The target is a DUF6362 family protein from Marivita sp.

Target sequence: MGGDWTRAMVADRLDLAADVMRSLPPVGPQGYVSAWPEYLSSFADQVEQEPRMKKPLPSPRMITQADEAMLWLRWLDKDIGEILWARANRKPWKRITWRHGISRATAHRRYEYGLAVIVWRLNGRPVPRKRSMEFVIGQTV

Starting nanobody, numbered sequentially along its chain: QVQLQESGGGLVQPGGSLRLSCAASGTRVQFSPMGWYRQAPGKERELVASIDLFGDTKYAESVEGRFTISRDNVKNTLYLQMNSLKPEDTAMYYCRDELMESWGQGTQVTVSS

In silico complex, binder last:
């Protein structure tokens, strides 16, 4: 995918990644439930094994896209990556502000900055080291 | 639904070791910040060890150098290796998925001579 990523597109991909990750079955042994046998060792095998499940497993392409979006989070400072991932998992701002010890305004600015950094990287632009968060955000759509 | 099930607790002599396990379902330990907490009688629940989204760990000062948090992403299981156990480590130990804010039921660790 070339060219013209926007902050909204990045946010949508992170939301989708969170949904995909919640849909994956457990891989290891279940100490409590035997519904997921230990011999299931690969998600790709699991996705193709149950075509008639009530809620279908994500496709291999969706899993690949989710894995790529998770790698984007590694481009960010840890706290910013955690804010983005929490929002992708539908956590209310109240919970995020409490966890990080920051104001709502600060949390929102860091969220938008995290999205913008990813947009810069996906559009092939180096993120400037000496510019404000507001500048970095403002140079993206 | 996130479900977390701890195991591996028990009675151990001072200086001994235990390995706690937390089997997870409905969540991925690889993609959630996770923590081990403990609560001794009459005390508040306290964080013992954590591992973040990126694999970086933090420890309470009282256990640093003796306890190790880790995860097995294939088994979807969080671990706490506890070495050089002391009587003050006696507590109920809980696994927590920090993103989903879910707790396990706990496993008792008792260090007694």
């Amino acid at each position: 995918m070339g060219g013209d990523w926007t902050r909204a597109m990045v946010a949508d991909r992170l939301d989708l990644a969170a949904d995909v990750m919640r849909s994956l079955p457990p891989v290891g042994p279940q100490g409590y439930v035997s519904a997921w046998p230990e011999y299931l060792s690969s998600f790709a095998d699991q996705v193709e094994q149950e075509p008639r499940m009530k809620k279908p497993l994500p496709s291999p392409r969706m899993i690949t896209q989710a894995d790529e979006a998770m790698l984007w989070l590694r481009w960010l400072d840890k706290d910013i990556g955690e804010i983005l991932w929490a929002r992708a998992n539908r956590k209310p701002w109240k919970r995020i502000t409490w966890r990080h010890g920051i104001s709502r305004a600060t949390a929102h600015r860091r969220y938008e900055y995290g999205l913008a950094v990813i947009v810069w990287r996906l559009n092939g632009r180096p993120v400037p080291r000496k510019r404000s968060m507001e500048f970095v955000i403002g140079q993206t759509v | 639904q996130v479900q977390l099930q701890e195991s591996g607790g028990g009675l151990v002599q001072p200086g001994g070791s235990l390995r706690l396990s937390c089997a997870a379902s409905g969540t991925r330990v690889q993609f959630s910040p996770m923590g081990w907490y403990r609560q001794a009688p009459g005390k508040e629940r306290e964080l013992v060890a954590s591992i973040d989204l990126f694999g970086d760990t933090k420890y309470a000062e009282s256990v640093e150098g003796r306890f190790t948090i880790s995860r097995d992403n294939v088994k979807n299981t969080l671990y706490l290796q506890m070495n050089s156990l002391k009587p003050e480590d006696t507590a109920m130990y809980y696994c927590r998925d920090e993103l989903m804010e879910s707790w396990g039921q706990g496993t008792q660790v008792t260090v007694s001579s």

Every structure and outcome here is a computed prediction, and none rests on a measurement.

Problem: What does Leu99→Arg, in the binder's CDR3, do to the starting design?

Solution: The variant is far inferior by the score. Leu99 rests against target Ala86, Asn89 and Lys91 and makes a backbone hydrogen bond to Lys91. With arginine, the binder cannot be placed reliably. A long, charged side chain probably suits this spot poorly, and the starting design remains the parent.

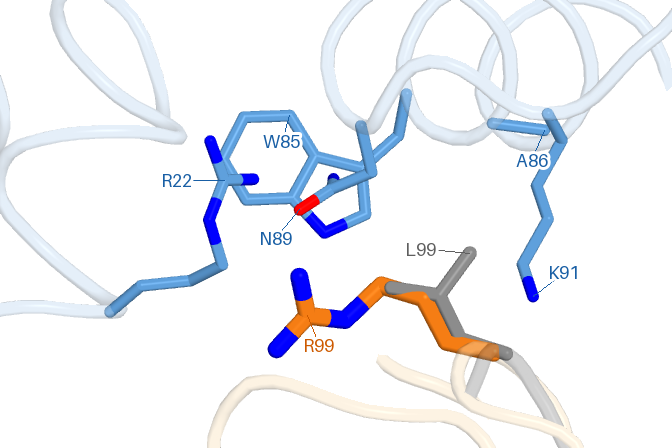
Leu99→Arg is overlaid on the parent's pose near target Ala86, Asn89 and Lys91, with the old side chain gray, the new one orange and target residues blue. The close-ups each come from a single predicted structure, whose polar contacts are dashed; the description keeps to bonds found in a majority of the models.

Problem: How does Phe31→Met in CDR1 fare?

Solution: It is superior by the score and becomes the parent. Methionine keeps phenylalanine's contacts with target Met21 and Met70 and the backbone hydrogen bond to Trp85, and also packs against Trp85. Its flexible chain may fit these nonpolar neighbors better than a rigid ring. Binder Arg28 gains a hydrogen bond to the target's Leu24 backbone.

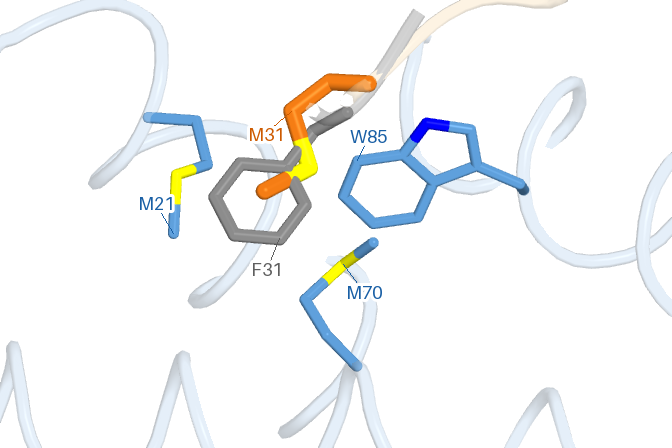
Phe31→Met is shown with target Met21, Met70 and Trp85.

Problem: What follows from Met100→Trp in CDR3?

Solution: By the score this step is far superior, and it is carried forward. Methionine only grazes target Lys91, whereas tryptophan lies against Asn89 and Lys91 and makes a backbone hydrogen bond to Arg95. The broad ring plausibly covers more surface. The binder also shifts: its Glu101 gains packing and a salt bridge with target Arg99, while its Asp56 loses a bridge to Lys78 and its Leu99 stops packing against Lys91.

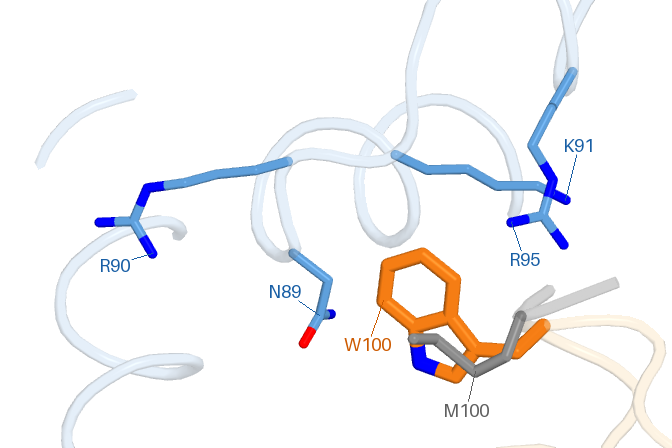
Met100→Trp appears beside target Asn89, Lys91 and Arg95.

Problem: What is the effect of Arg28→Lys in CDR1?

Solution: Lysine is superior by the score and joins the parent. Arginine touches target Leu24 and hydrogen-bonds to the Pro25 backbone. In a shifted pose, lysine bonds to the backbones of Met21, Arg22 and Leu24 and leans on Arg22. Its compact charged tip may suit the carbonyls exposed at the end of this helix.

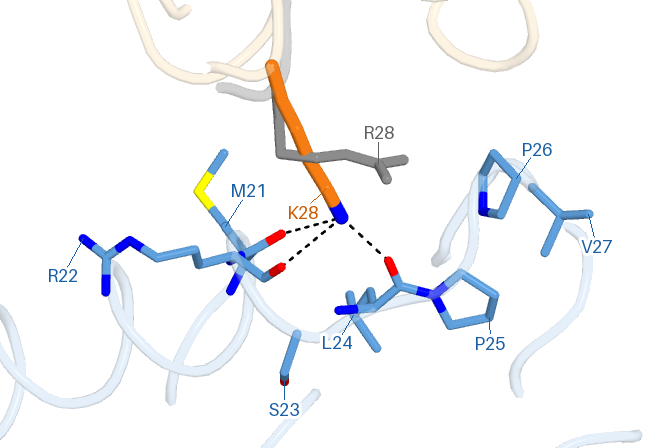
Arg28→Lys is drawn with target Met21, Arg22, Leu24 and Pro25.

Problem: How does Arg96→Asp in CDR3 compare with the parent?

Solution: It is far inferior by the score, so arginine stays. Aspartate turns a like-charge pairing with target Arg99 into a salt bridge, but binder Glu98 loses its backbone hydrogen bond to Arg99 and binder Glu101 its bridge. The new pair may displace more valuable interactions.

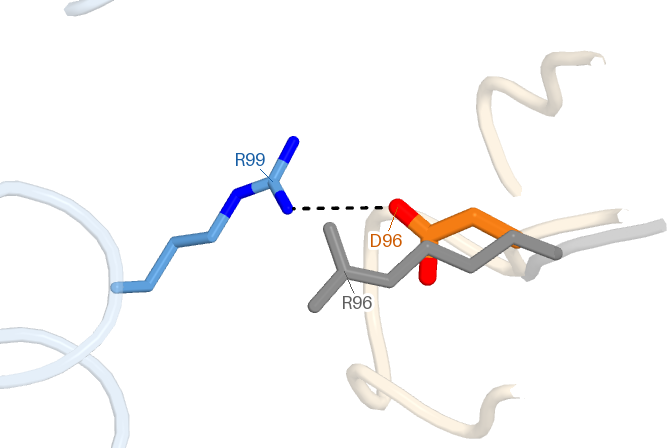
Arg96→Asp is shown with target Arg99.

Problem: What happens with Asp56→Gly in CDR2?

Solution: The result is inferior by the score and is dropped. In this parent, Asp56 forms a salt bridge with target Arg74, while glycine makes no lasting contact. Binder Lys28 also loses its hold on Arg22, and binder Leu53 on Met70, suggesting that the bridge helps seat the wider interface.

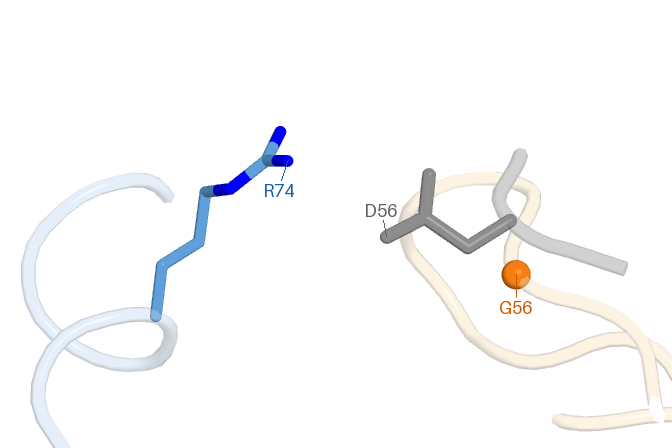
Asp56→Gly appears beside target Arg74.

Problem: And Glu101→Gly in CDR3?

Solution: The score marks it as inferior, and glutamate stays. Glu101 forms salt bridges with target Lys91, Arg95 and Arg99 and packs against Arg99. Glycine offers this basic patch nothing, and a new contact between binder Val74 and target Val27 apparently fails to compensate.

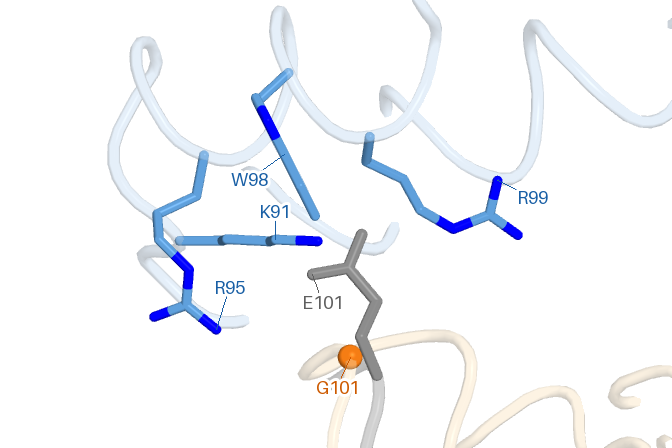
Glu101→Gly is drawn with target Lys91, Arg95 and Arg99.

Problem: What does Trp100→Met, a return to the starting residue, do?

Solution: It leaves the design far inferior by the score. Packing against target Asn89 and Lys91 and the backbone bond to Arg95 give way to a faint touch on Lys91. The binder moves, its Asp56 trades target Arg74 for Lys78, and its Leu53 and Glu101 lose packing contacts. Tryptophan seems to anchor the pose and is kept.

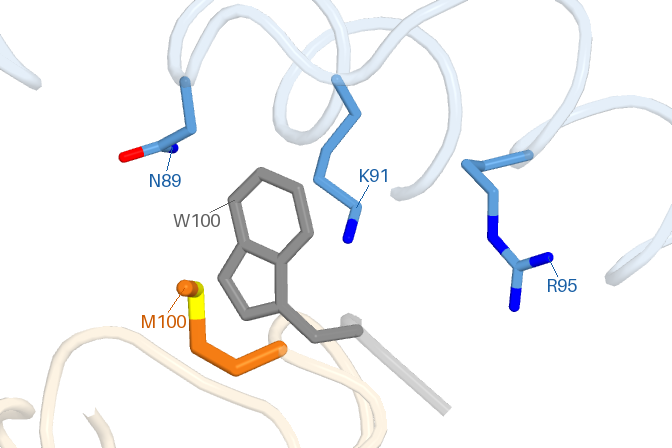
Trp100→Met is shown with target Asn89, Lys91 and Arg95.

Problem: How does Leu53→Phe in CDR2 turn out?

Solution: Phenylalanine is inferior by the score and is not adopted. It retains leucine's contacts with target Met70 and Trp85 and adds Leu73, while binder Val74 gains target Val27. These contacts do not explain the decline.

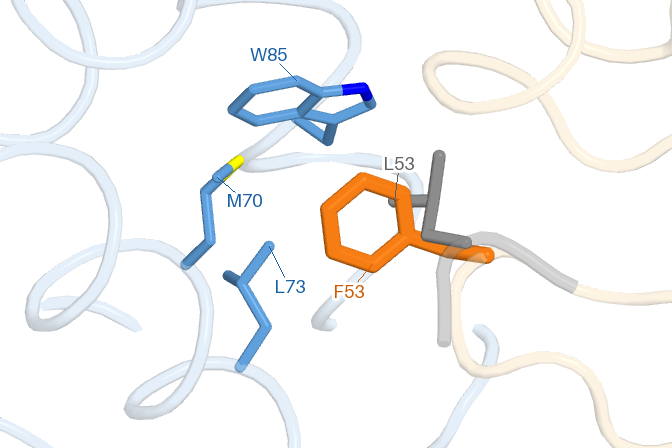
Leu53→Phe appears among target Met70, Leu73 and Trp85.

Problem: What comes of Arg96→His?

Solution: The two designs are about level by the score, and the parent stands. Histidine removes the like charge near target Arg99 but finds no stable partner, and binder Glu101 loses its bridge to Arg95. The effects may cancel.

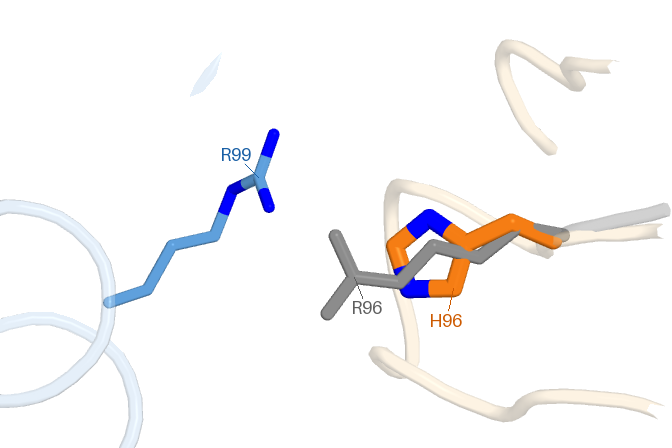
Arg96→His is drawn with target Arg99.

Problem: Where does Leu99→Phe leave the design?

Solution: Far inferior by the score. The ring keeps leucine's packing against target Ala86 and Asn89 and the backbone bond to Lys91, and adds packing against Trp85 and Lys91. However, binder Glu98 and Glu101 lose their bridges to Arg99 and Lys91, respectively. The extra bulk may disturb the loop, even though binder Arg96 no longer sits close to target Arg99.

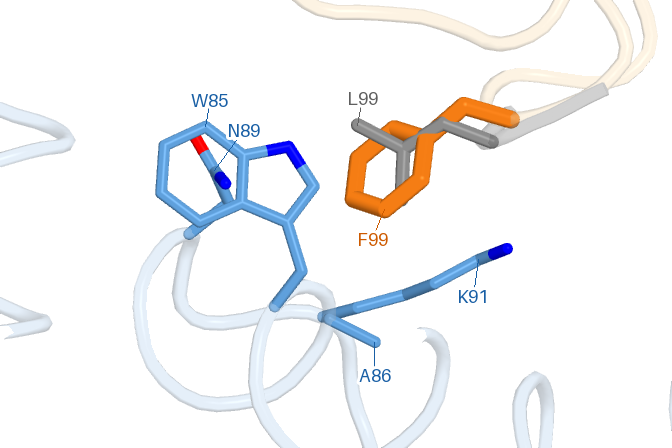
Leu99→Phe is shown with target Trp85, Ala86, Asn89 and Lys91.

Problem: What about Leu99→Val?

Solution: By the score, valine is far inferior. Of leucine's contacts it keeps only target Asn89, probably because it is too short to reach Ala86. Binder Glu98 gains packing against target Arg99, but binder Glu101 loses its bridge there.

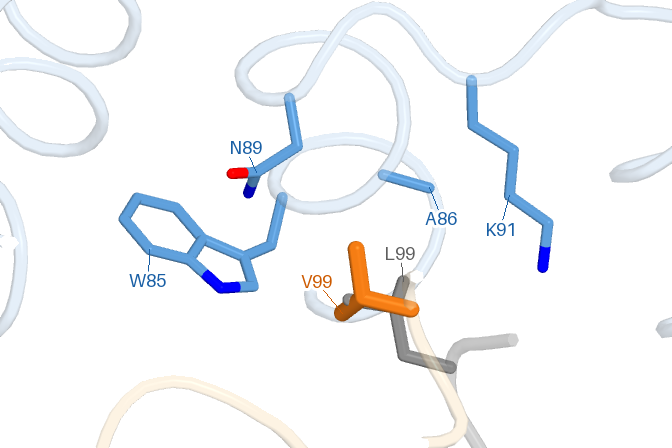
Leu99→Val appears beside target Ala86, Asn89 and Lys91.

Problem: How does Leu99→Ile compare?

Solution: This replacement is also far inferior by the score, so leucine remains. The backbone bond to target Lys91 survives, but packing against Ala86 and Asn89 disappears, the pose changes, and binder Glu101 loses its Lys91 bridge. Since isoleucine matches leucine in size, the position of the branch seems to matter.

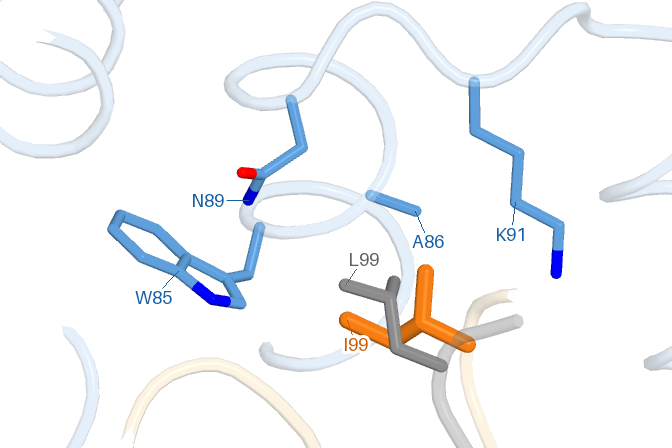
Leu99→Ile is drawn with target Ala86, Asn89 and Lys91.

Problem: What results from Trp100→Tyr?

Solution: Tyrosine proves far inferior by the score and is set aside. It merely brushes target Arg22 and Asn89, without tryptophan's packing or backbone bond to Arg95. Binder Lys28 and Glu101 also stop packing against Arg22 and Arg99, respectively. An aromatic ring alone appears insufficient.

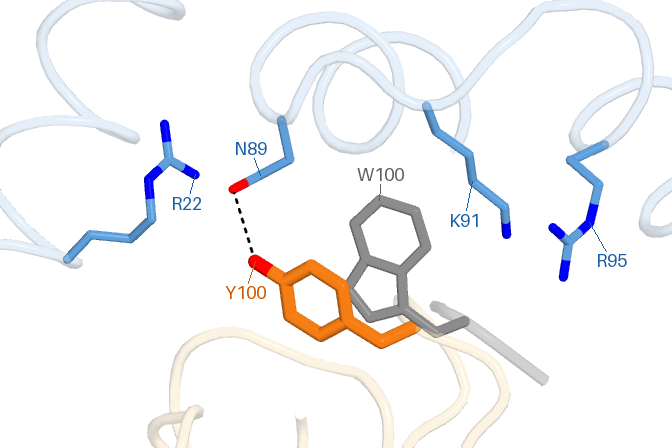
Trp100→Tyr is shown with target Arg22, Asn89, Lys91 and Arg95.

Problem: How does the design respond to Leu53→Ala?

Solution: It becomes far inferior by the score, and leucine is retained. No dependable pose emerges. A methyl group presumably cannot replace leucine's nonpolar contact with target Met70 and Trp85.

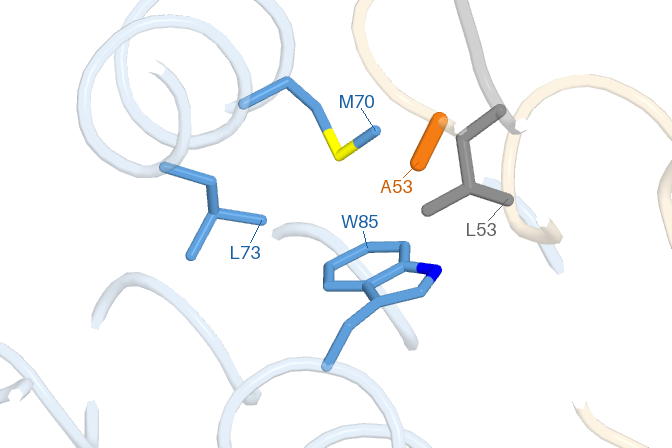
Leu53→Ala appears with target Met70, Leu73 and Trp85.

Problem: What does Leu99→Ala do?

Solution: This step is far inferior by the score, leaving the parent unchanged. The binder's placement becomes uncertain, so new contacts cannot be read. Alanine is probably too small to fill leucine's place against target Ala86 and Asn89.

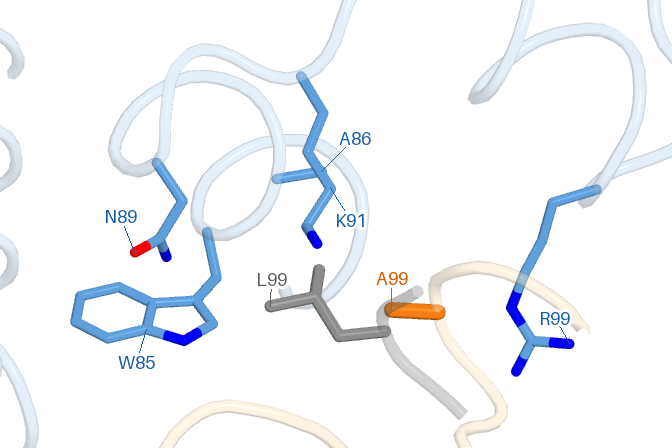
Leu99→Ala is drawn with target Ala86, Asn89 and Lys91.

The best design carries Arg28→Lys/Phe31→Met/Met100→Trp. It is far superior to the start by the score, and its interface is predicted with confidence.

Final sequence: QVQLQESGGGLVQPGGSLRLSCAASGTKVQMSPMGWYRQAPGKERELVASIDLFGDTKYAESVEGRFTISRDNVKNTLYLQMNSLKPEDTAMYYCRDELWESWGQGTQVTVSS

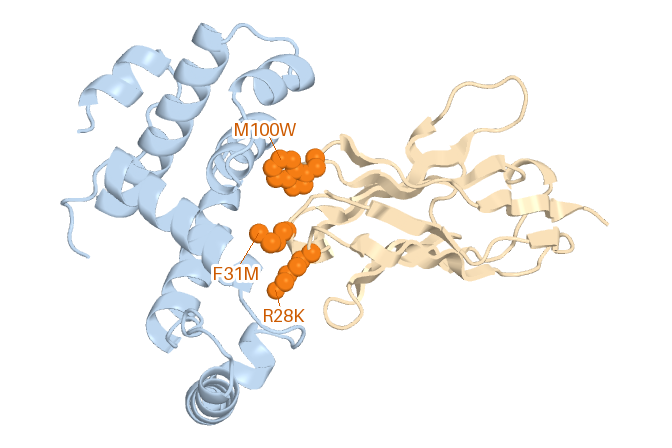
The final complex shows the target in pale blue and the binder in pale orange, with side chains that differ from the start as orange spheres.

Against this target, the predictions favor a CDR3 with Leu99 and Trp100 fitted around target Ala86, Asn89 and Lys91, flanked by acidic Glu98 and Glu101 facing the basic patch of Lys91, Arg95 and Arg99. In CDR1, they favor Lys28 bonding to the target backbone at a helix end, and flexible, nonpolar Met31, which in the final pose lies against target Ala18, Met21 and Arg22. In CDR2, they favor medium-sized Leu53 against target Met70 and Trp85, and acidic Asp56 paired with Arg74. Binder Phe54 also contacts target Leu73 and Arg74, though no step tests it.

The predictions argue against changing the size, branching or charge of binder Leu99, putting smaller residues at 100, enlarging or shrinking Leu53, or stripping the acids from 56 and 101. An added contact, such as the salt bridge from binder Asp96, can come with a poorer design, so each gain needs weighing against what its neighbors lose.